Q: How does a minibinder grip a site crowded with charges of both signs, with little hydrophobic surface between them? The target is a GIY-YIG nuclease family protein from Hyphomicrobiales.

Target: MNAQSILHSLVTQAQQRTADLPRDERGIYGLIDHAGQLRYIGCTTKVAENFRKRIHQRHRTGSETHSHYFSKIYNTGRMWRDRLTQRDNTDAKIAKDLRSAFIAEYCRAVCVPLTLSEREIVGLETTVIALAPPETTRWNRATSEFYQEPSDLVDLLVRKLALSREMIAAIERQRTIFEARFTRNC

Starting binder: MTVDEYFEKYKSQIDPEQLEDLLNDYEHEVVQMERFLIRKGASDETLEKETRRLYEAMMEKLQELLRQ

Computed backbone of the complex, before any changes:
């Protein structure tokens, strides 16, 4: 496949839940936000690091401040954790688990399996990103960007997961900390 | 050894959240280094050298957590 046909496939194929991604394939992928929009194009190149592992395990549940874009972008509001100061904080763990559940429920991915070498996949990734419309690679451009909490969807998820009163209070405390940190200078 | 294997090996000795963050940061650093060097045309030998450097840095941080 060439870069143009890969990009076409990323934007036209049926979007999948991260848990349903292939466990035995590697290549180029896209991350789909909670509004159904492609926002990140990446690759996984190693036999041991398949699409599902890269996206469902790493991007969804990974560190908030590195190239685990689902976890970085959705580190907001009731789903926020300050990994530097809250590593062993019970409230922050509840918020992080809510975030991982949010991404599993509302976010999607697309993928194009490739049987090329690692270097060839990286080269194709670079070309696909360069061809892609800017809105589809918004997360690829390094920023300290985060979304405003999608509060209606988080409300639905809190009810679906039947969080206890104590858990709801915990994530509300995290939201208060987030808002104090990121809105006091604006 | 994979990130998952390191987690299983050390999860009884280190706080699981701290261990997860360390291993995710290490994986991220390796992936970013590999992409950067491949785009620059670096040799496999250079990739192996830089991978070892990142591994050693991760192991130093791991030993620090174990001393807690």

A: It has to match charges locally and use the greasy stems of charged side chains. All structures and binding effects here are computed, with nothing measured at the bench.

Q: True or false: R to F at binder position 39 would boost predicted affinity.

A: False; predicted affinity goes down. R39 forms a salt bridge with the target's E125 and a hydrogen bond to T126. Phenylalanine can do neither, which may be why this design has no reliable placement.

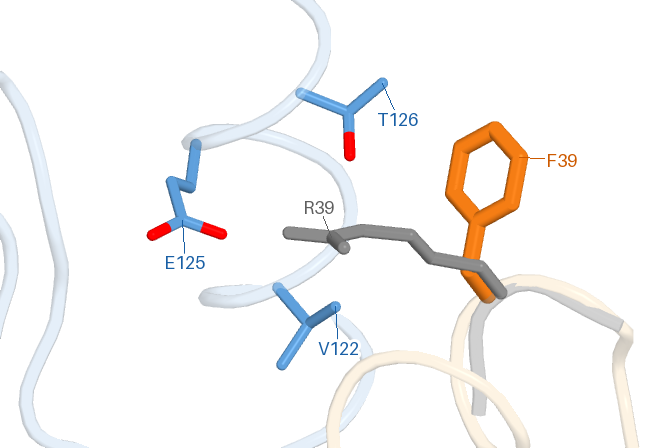
R to F at position 39, overlaid on the earlier pose, with the old side chain gray, the new orange, and target V122, E125 and T126 blue. The close-ups each come from a single predicted structure, whose polar contacts are dashed; only those that persist from model to model count as bonds in the text.

Q: Any predicted binding penalty from E to R at position 34?

A: None; it's a bonus, and this becomes the baseline for further mutations. E34 pairs with the target's K46 but sits near its acidic E118. Arginine bridges to E118, apparently turning repulsion into attraction.

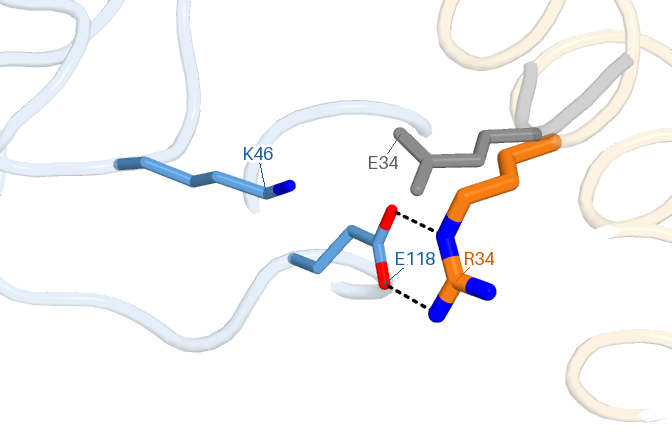
E to R at position 34, with target K46 and E118.

Q: Do H to M at position 28 and I to N at position 38 reduce modelled affinity?

A: Yes, it seems to decrease. M28 shifts its packing from the target's H66 to H68. N38 hydrogen-bonds to target E118 and R119 but stops packing against R119. Losing hydrophobic contact may hurt, though neither mutation is isolated.

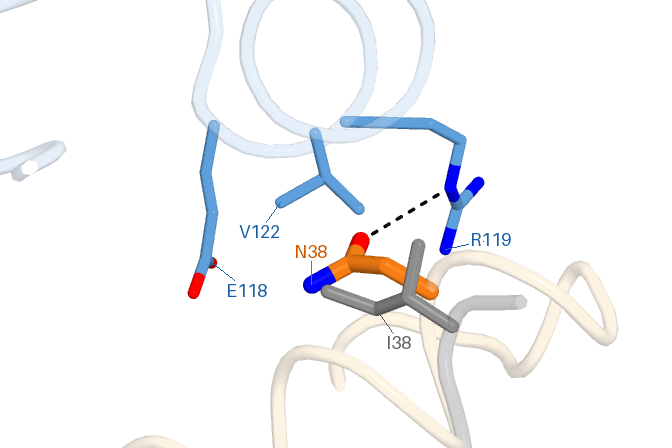
I to N at position 38, with target E118, R119 and V122.

Q: Is H to F at position 28 harmful or helpful to the predicted complex?

A: Neither; roughly neutral, so histidine stays. Both rings rest against the target's loop residues H66 and S67, suggesting either shape serves.

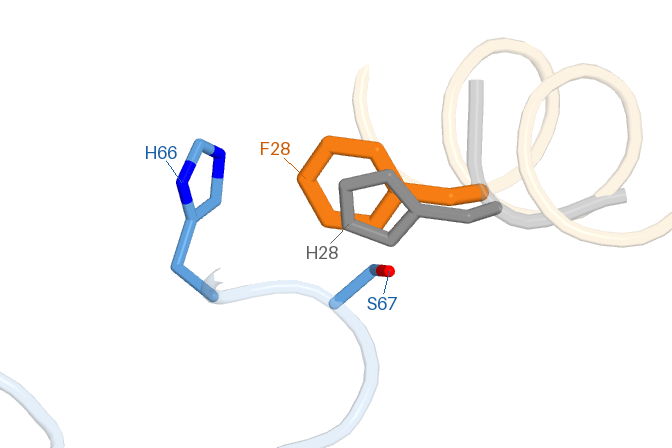
H to F at position 28, with target H66 and S67.

Q: True or false: R to H at position 34 with R to N at position 35 would raise computed affinity.

A: False; it falls sharply, and no dependable pose emerges. In the baseline, R34 pairs with target E118, while R35 reaches target E125, V122 and the C43 backbone. Shorter, largely neutral replacements probably cannot maintain these links.

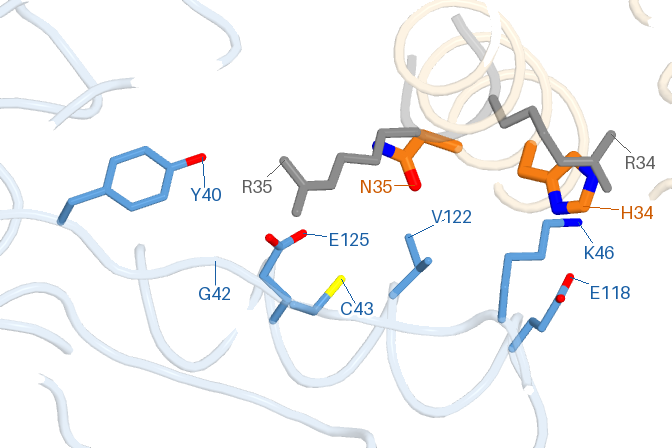
R to H at position 34 and R to N at position 35, with target C43, E118, V122 and E125.

Q: Any expected binding cost from D to Y at position 21 plus R to N at position 34?

A: Yes, a large one, with the binder's placement left uncertain. The design removes the charges that pair with the target's R81 and E118, and either loss could contribute.

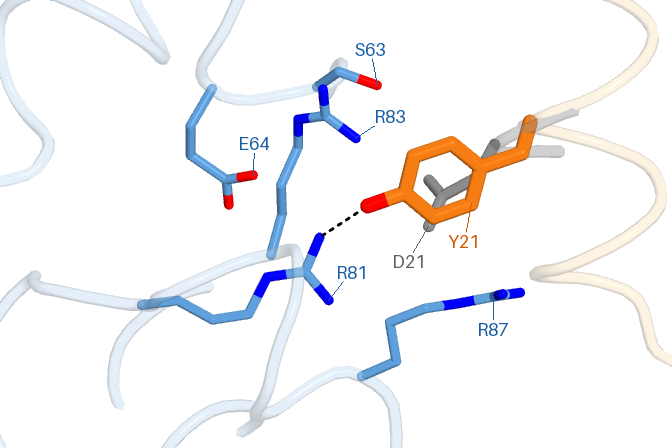
D to Y at position 21, with target E64, R81 and R83.

Q: Do E to Y at position 27 and R to W at position 34 lower predicted affinity?

A: Yes, it seems to plunge. Bulky aromatics replace the salt-bridge partners of target R58 and E118, and the pose is too uncertain to reveal new contacts.

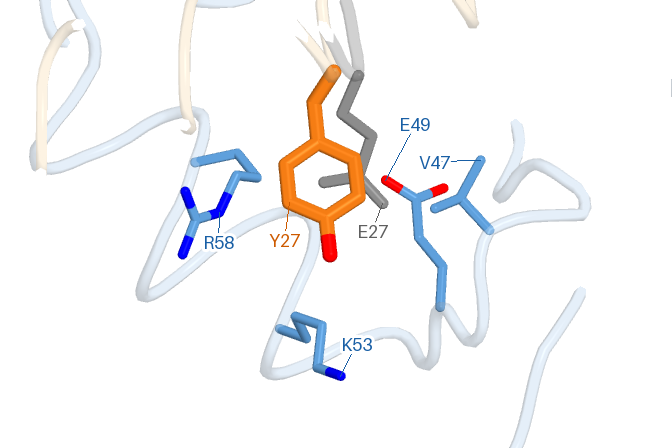
E to Y at position 27, with target E49, K53 and R58.

Q: Is I to V at position 38 with L to P at position 47 harmful or helpful?

A: Very harmful in the prediction, which settles on no clear pose. Valine trims a side chain that lies against target E118, R119 and V122. L47 only grazes R119, but proline may disrupt the binder's third helix.

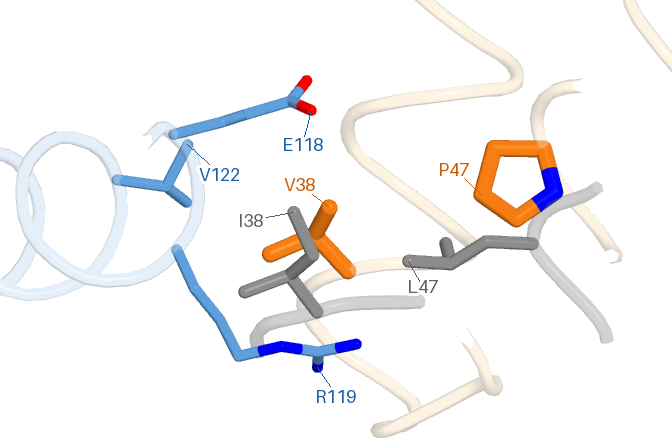
I to V at position 38 and L to P at position 47, with target E118, R119 and V122.

Q: True or false: D to W at position 21 with R to Q at position 39 would strengthen predicted binding.

A: False; it weakens. W21 lies against target S63, R83 and R87 but gives up the R81 salt bridge, possibly a poor trade. Q39 hydrogen-bonds to target T126, which this baseline's R39 only brushes.

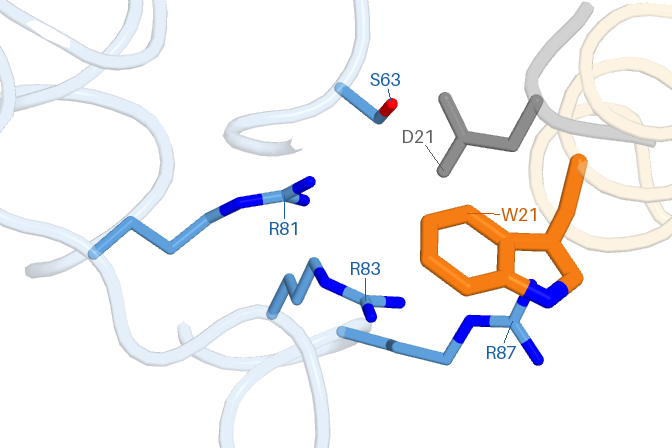
D to W at position 21, with target S63, R81, R83 and R87.

Q: Any modelled binding penalty from V to R at position 3 with I to V at position 38?

A: Yes, a penalty. V3 scarcely reaches the target's R58, whereas R3 presses against it, bringing positive charges together. V38 also loses isoleucine's contact with target E118. Either could be responsible.

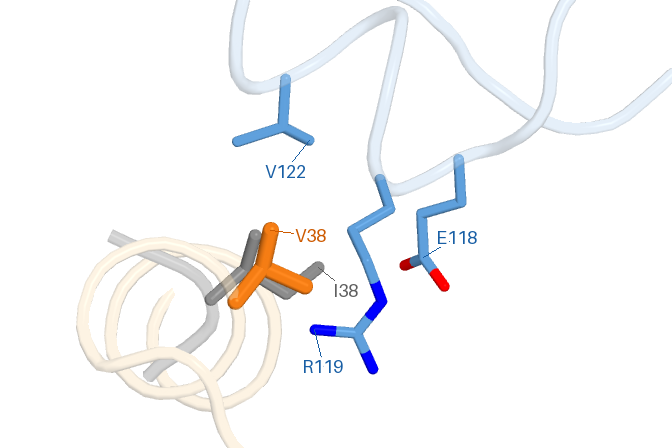
I to V at position 38, with target E118, R119 and V122.

Q: Does R to Y at position 34 reduce computed affinity?

A: Yes, it seems to drop steeply, leaving no trustworthy pose. This single mutation points to the value of arginine's pairing with target E118. That may not be the whole explanation, since the starting binder docks without it.

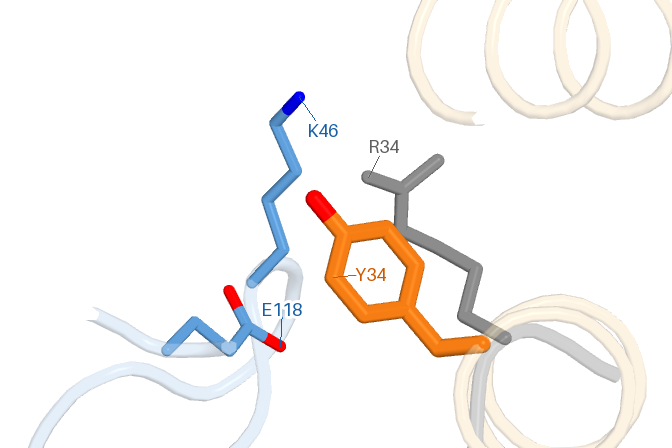
R to Y at position 34, with target K46 and E118.

Q: Do V to Y at position 3 and E to M at position 17 harm or help the predicted complex?

A: They help, and both enter the baseline. Y3 rests against the target's R58, which valine hardly reaches. M17 exchanges a salt bridge with target R81 for packing against R81, R87, D88 and K93. Covering those side chains plausibly helps, but the credit cannot be divided.

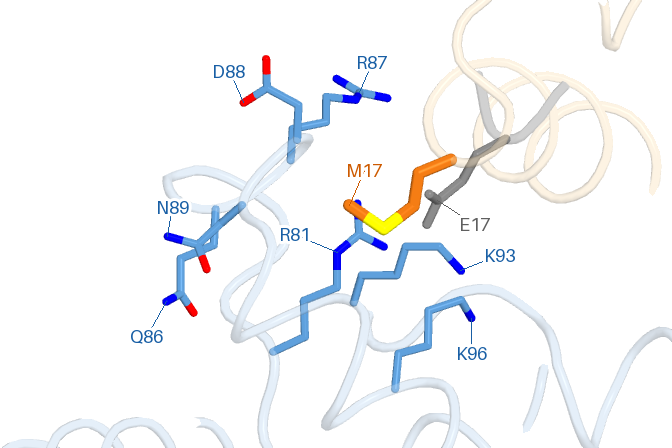
E to M at position 17, with target R81, R87, D88 and K93.

Q: True or false: Y to S at position 3 with L to Y at position 47 would boost expected affinity.

A: False; it goes far down. Serine all but loses contact with target R58. Y47 gains hydrogen bonds to target K46 and E118, but the binder's E27 and D44 lose salt bridges to R54 and R119. The losses apparently dominate.

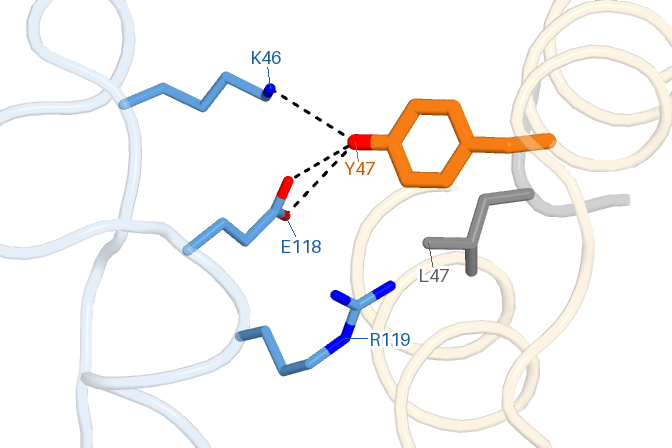
L to Y at position 47, with target K46, E118 and R119.

Q: Any predicted binding penalty from E to D at position 27?

A: None; it's a gain, and D27 joins the baseline. The shorter acid keeps the salt bridge to target R54, the packing against R58 and the hydrogen bond to H68. It also sits near the target's acidic E49, so the contacts don't explain the improvement.

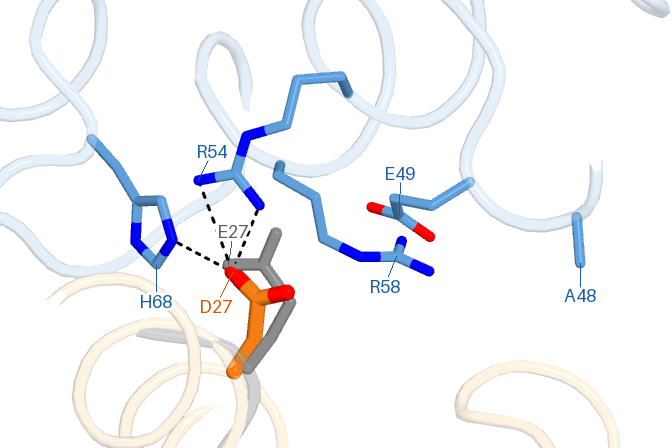
E to D at position 27, with target E49, R54, R58 and H68.

Q: Do Y to W at position 3 and R to K at position 35 reduce modelled affinity?

A: No, it seems to increase, and both are kept. W3 retains the contact with target R58 using a larger ring system. K35 loses arginine's hydrogen bond to the target's C43 backbone, keeps the E125 salt bridge and nestles against V122 and E125. Better packing at either position could account for it.

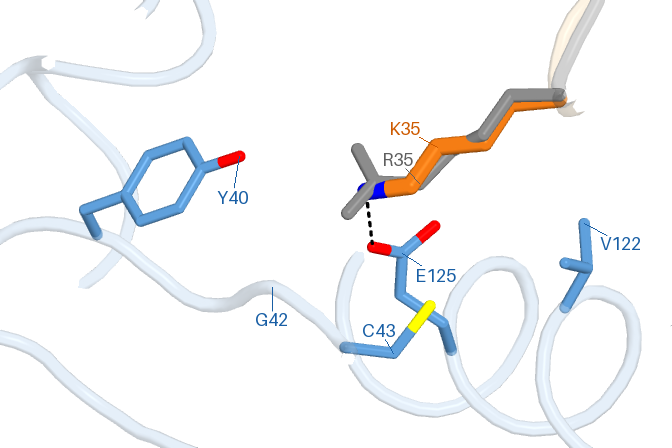
R to K at position 35, with target C43, V122 and E125.

Q: Is D to E at position 4 with M to G at position 17 harmful or helpful?

A: Neither; the prediction is roughly neutral, and the baseline stands. E4 bridges to target R58 as well as K53, while glycine loses methionine's packing against target R81 and K93. The effects may cancel, or both may be small.

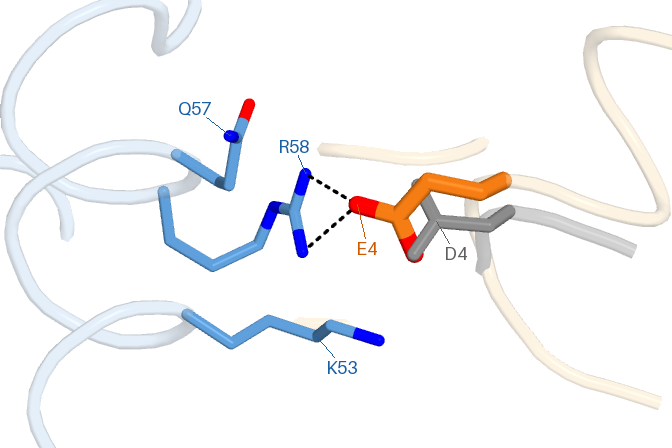
D to E at position 4, with target K53, Q57 and R58.

Q: Which design comes out best overall?

A: The one carrying W3, M17, D27, R34 and K35, predicted to bind far better than the start.

Final binder: MTWDEYFEKYKSQIDPMQLEDLLNDYDHEVVQMRKFLIRKGASDETLEKETRRLYEAMMEKLQELLRQ

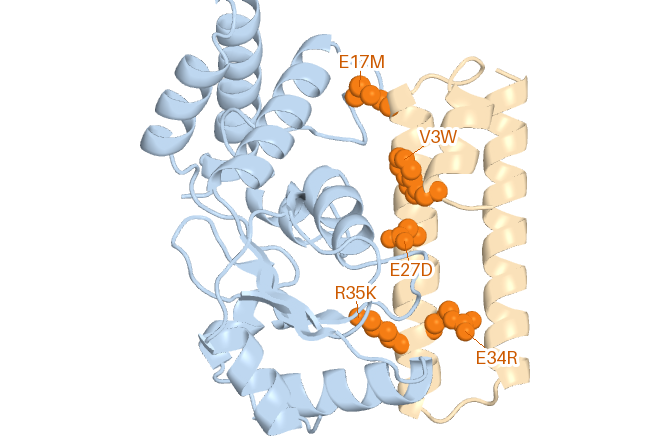
The final complex, with the target pale blue, the binder pale orange and side chains that differ from the start as orange spheres.

Q: What does this target want from a binder?

A: The predictions favor a second helix that matches the target's charges. That means arginine at position 34 facing target E118, and basic side chains at 35 and 39 near E125, with isoleucine at 38 against V122. Earlier in that helix, they favor aspartates at 21 and 27 facing target R81 and R54, and accept histidine or phenylalanine at 28. The best design also puts a large aromatic at 3 against target R58 and methionine at 17, although support for the choices at 3, 17, 21, 35 and 38 comes only from paired mutations.

They argue most strongly against replacing R34, and also against phenylalanine at 39. With less certainty, they disfavor serine or arginine at 3, a smaller or polar residue at 38, and proline or tyrosine at 47.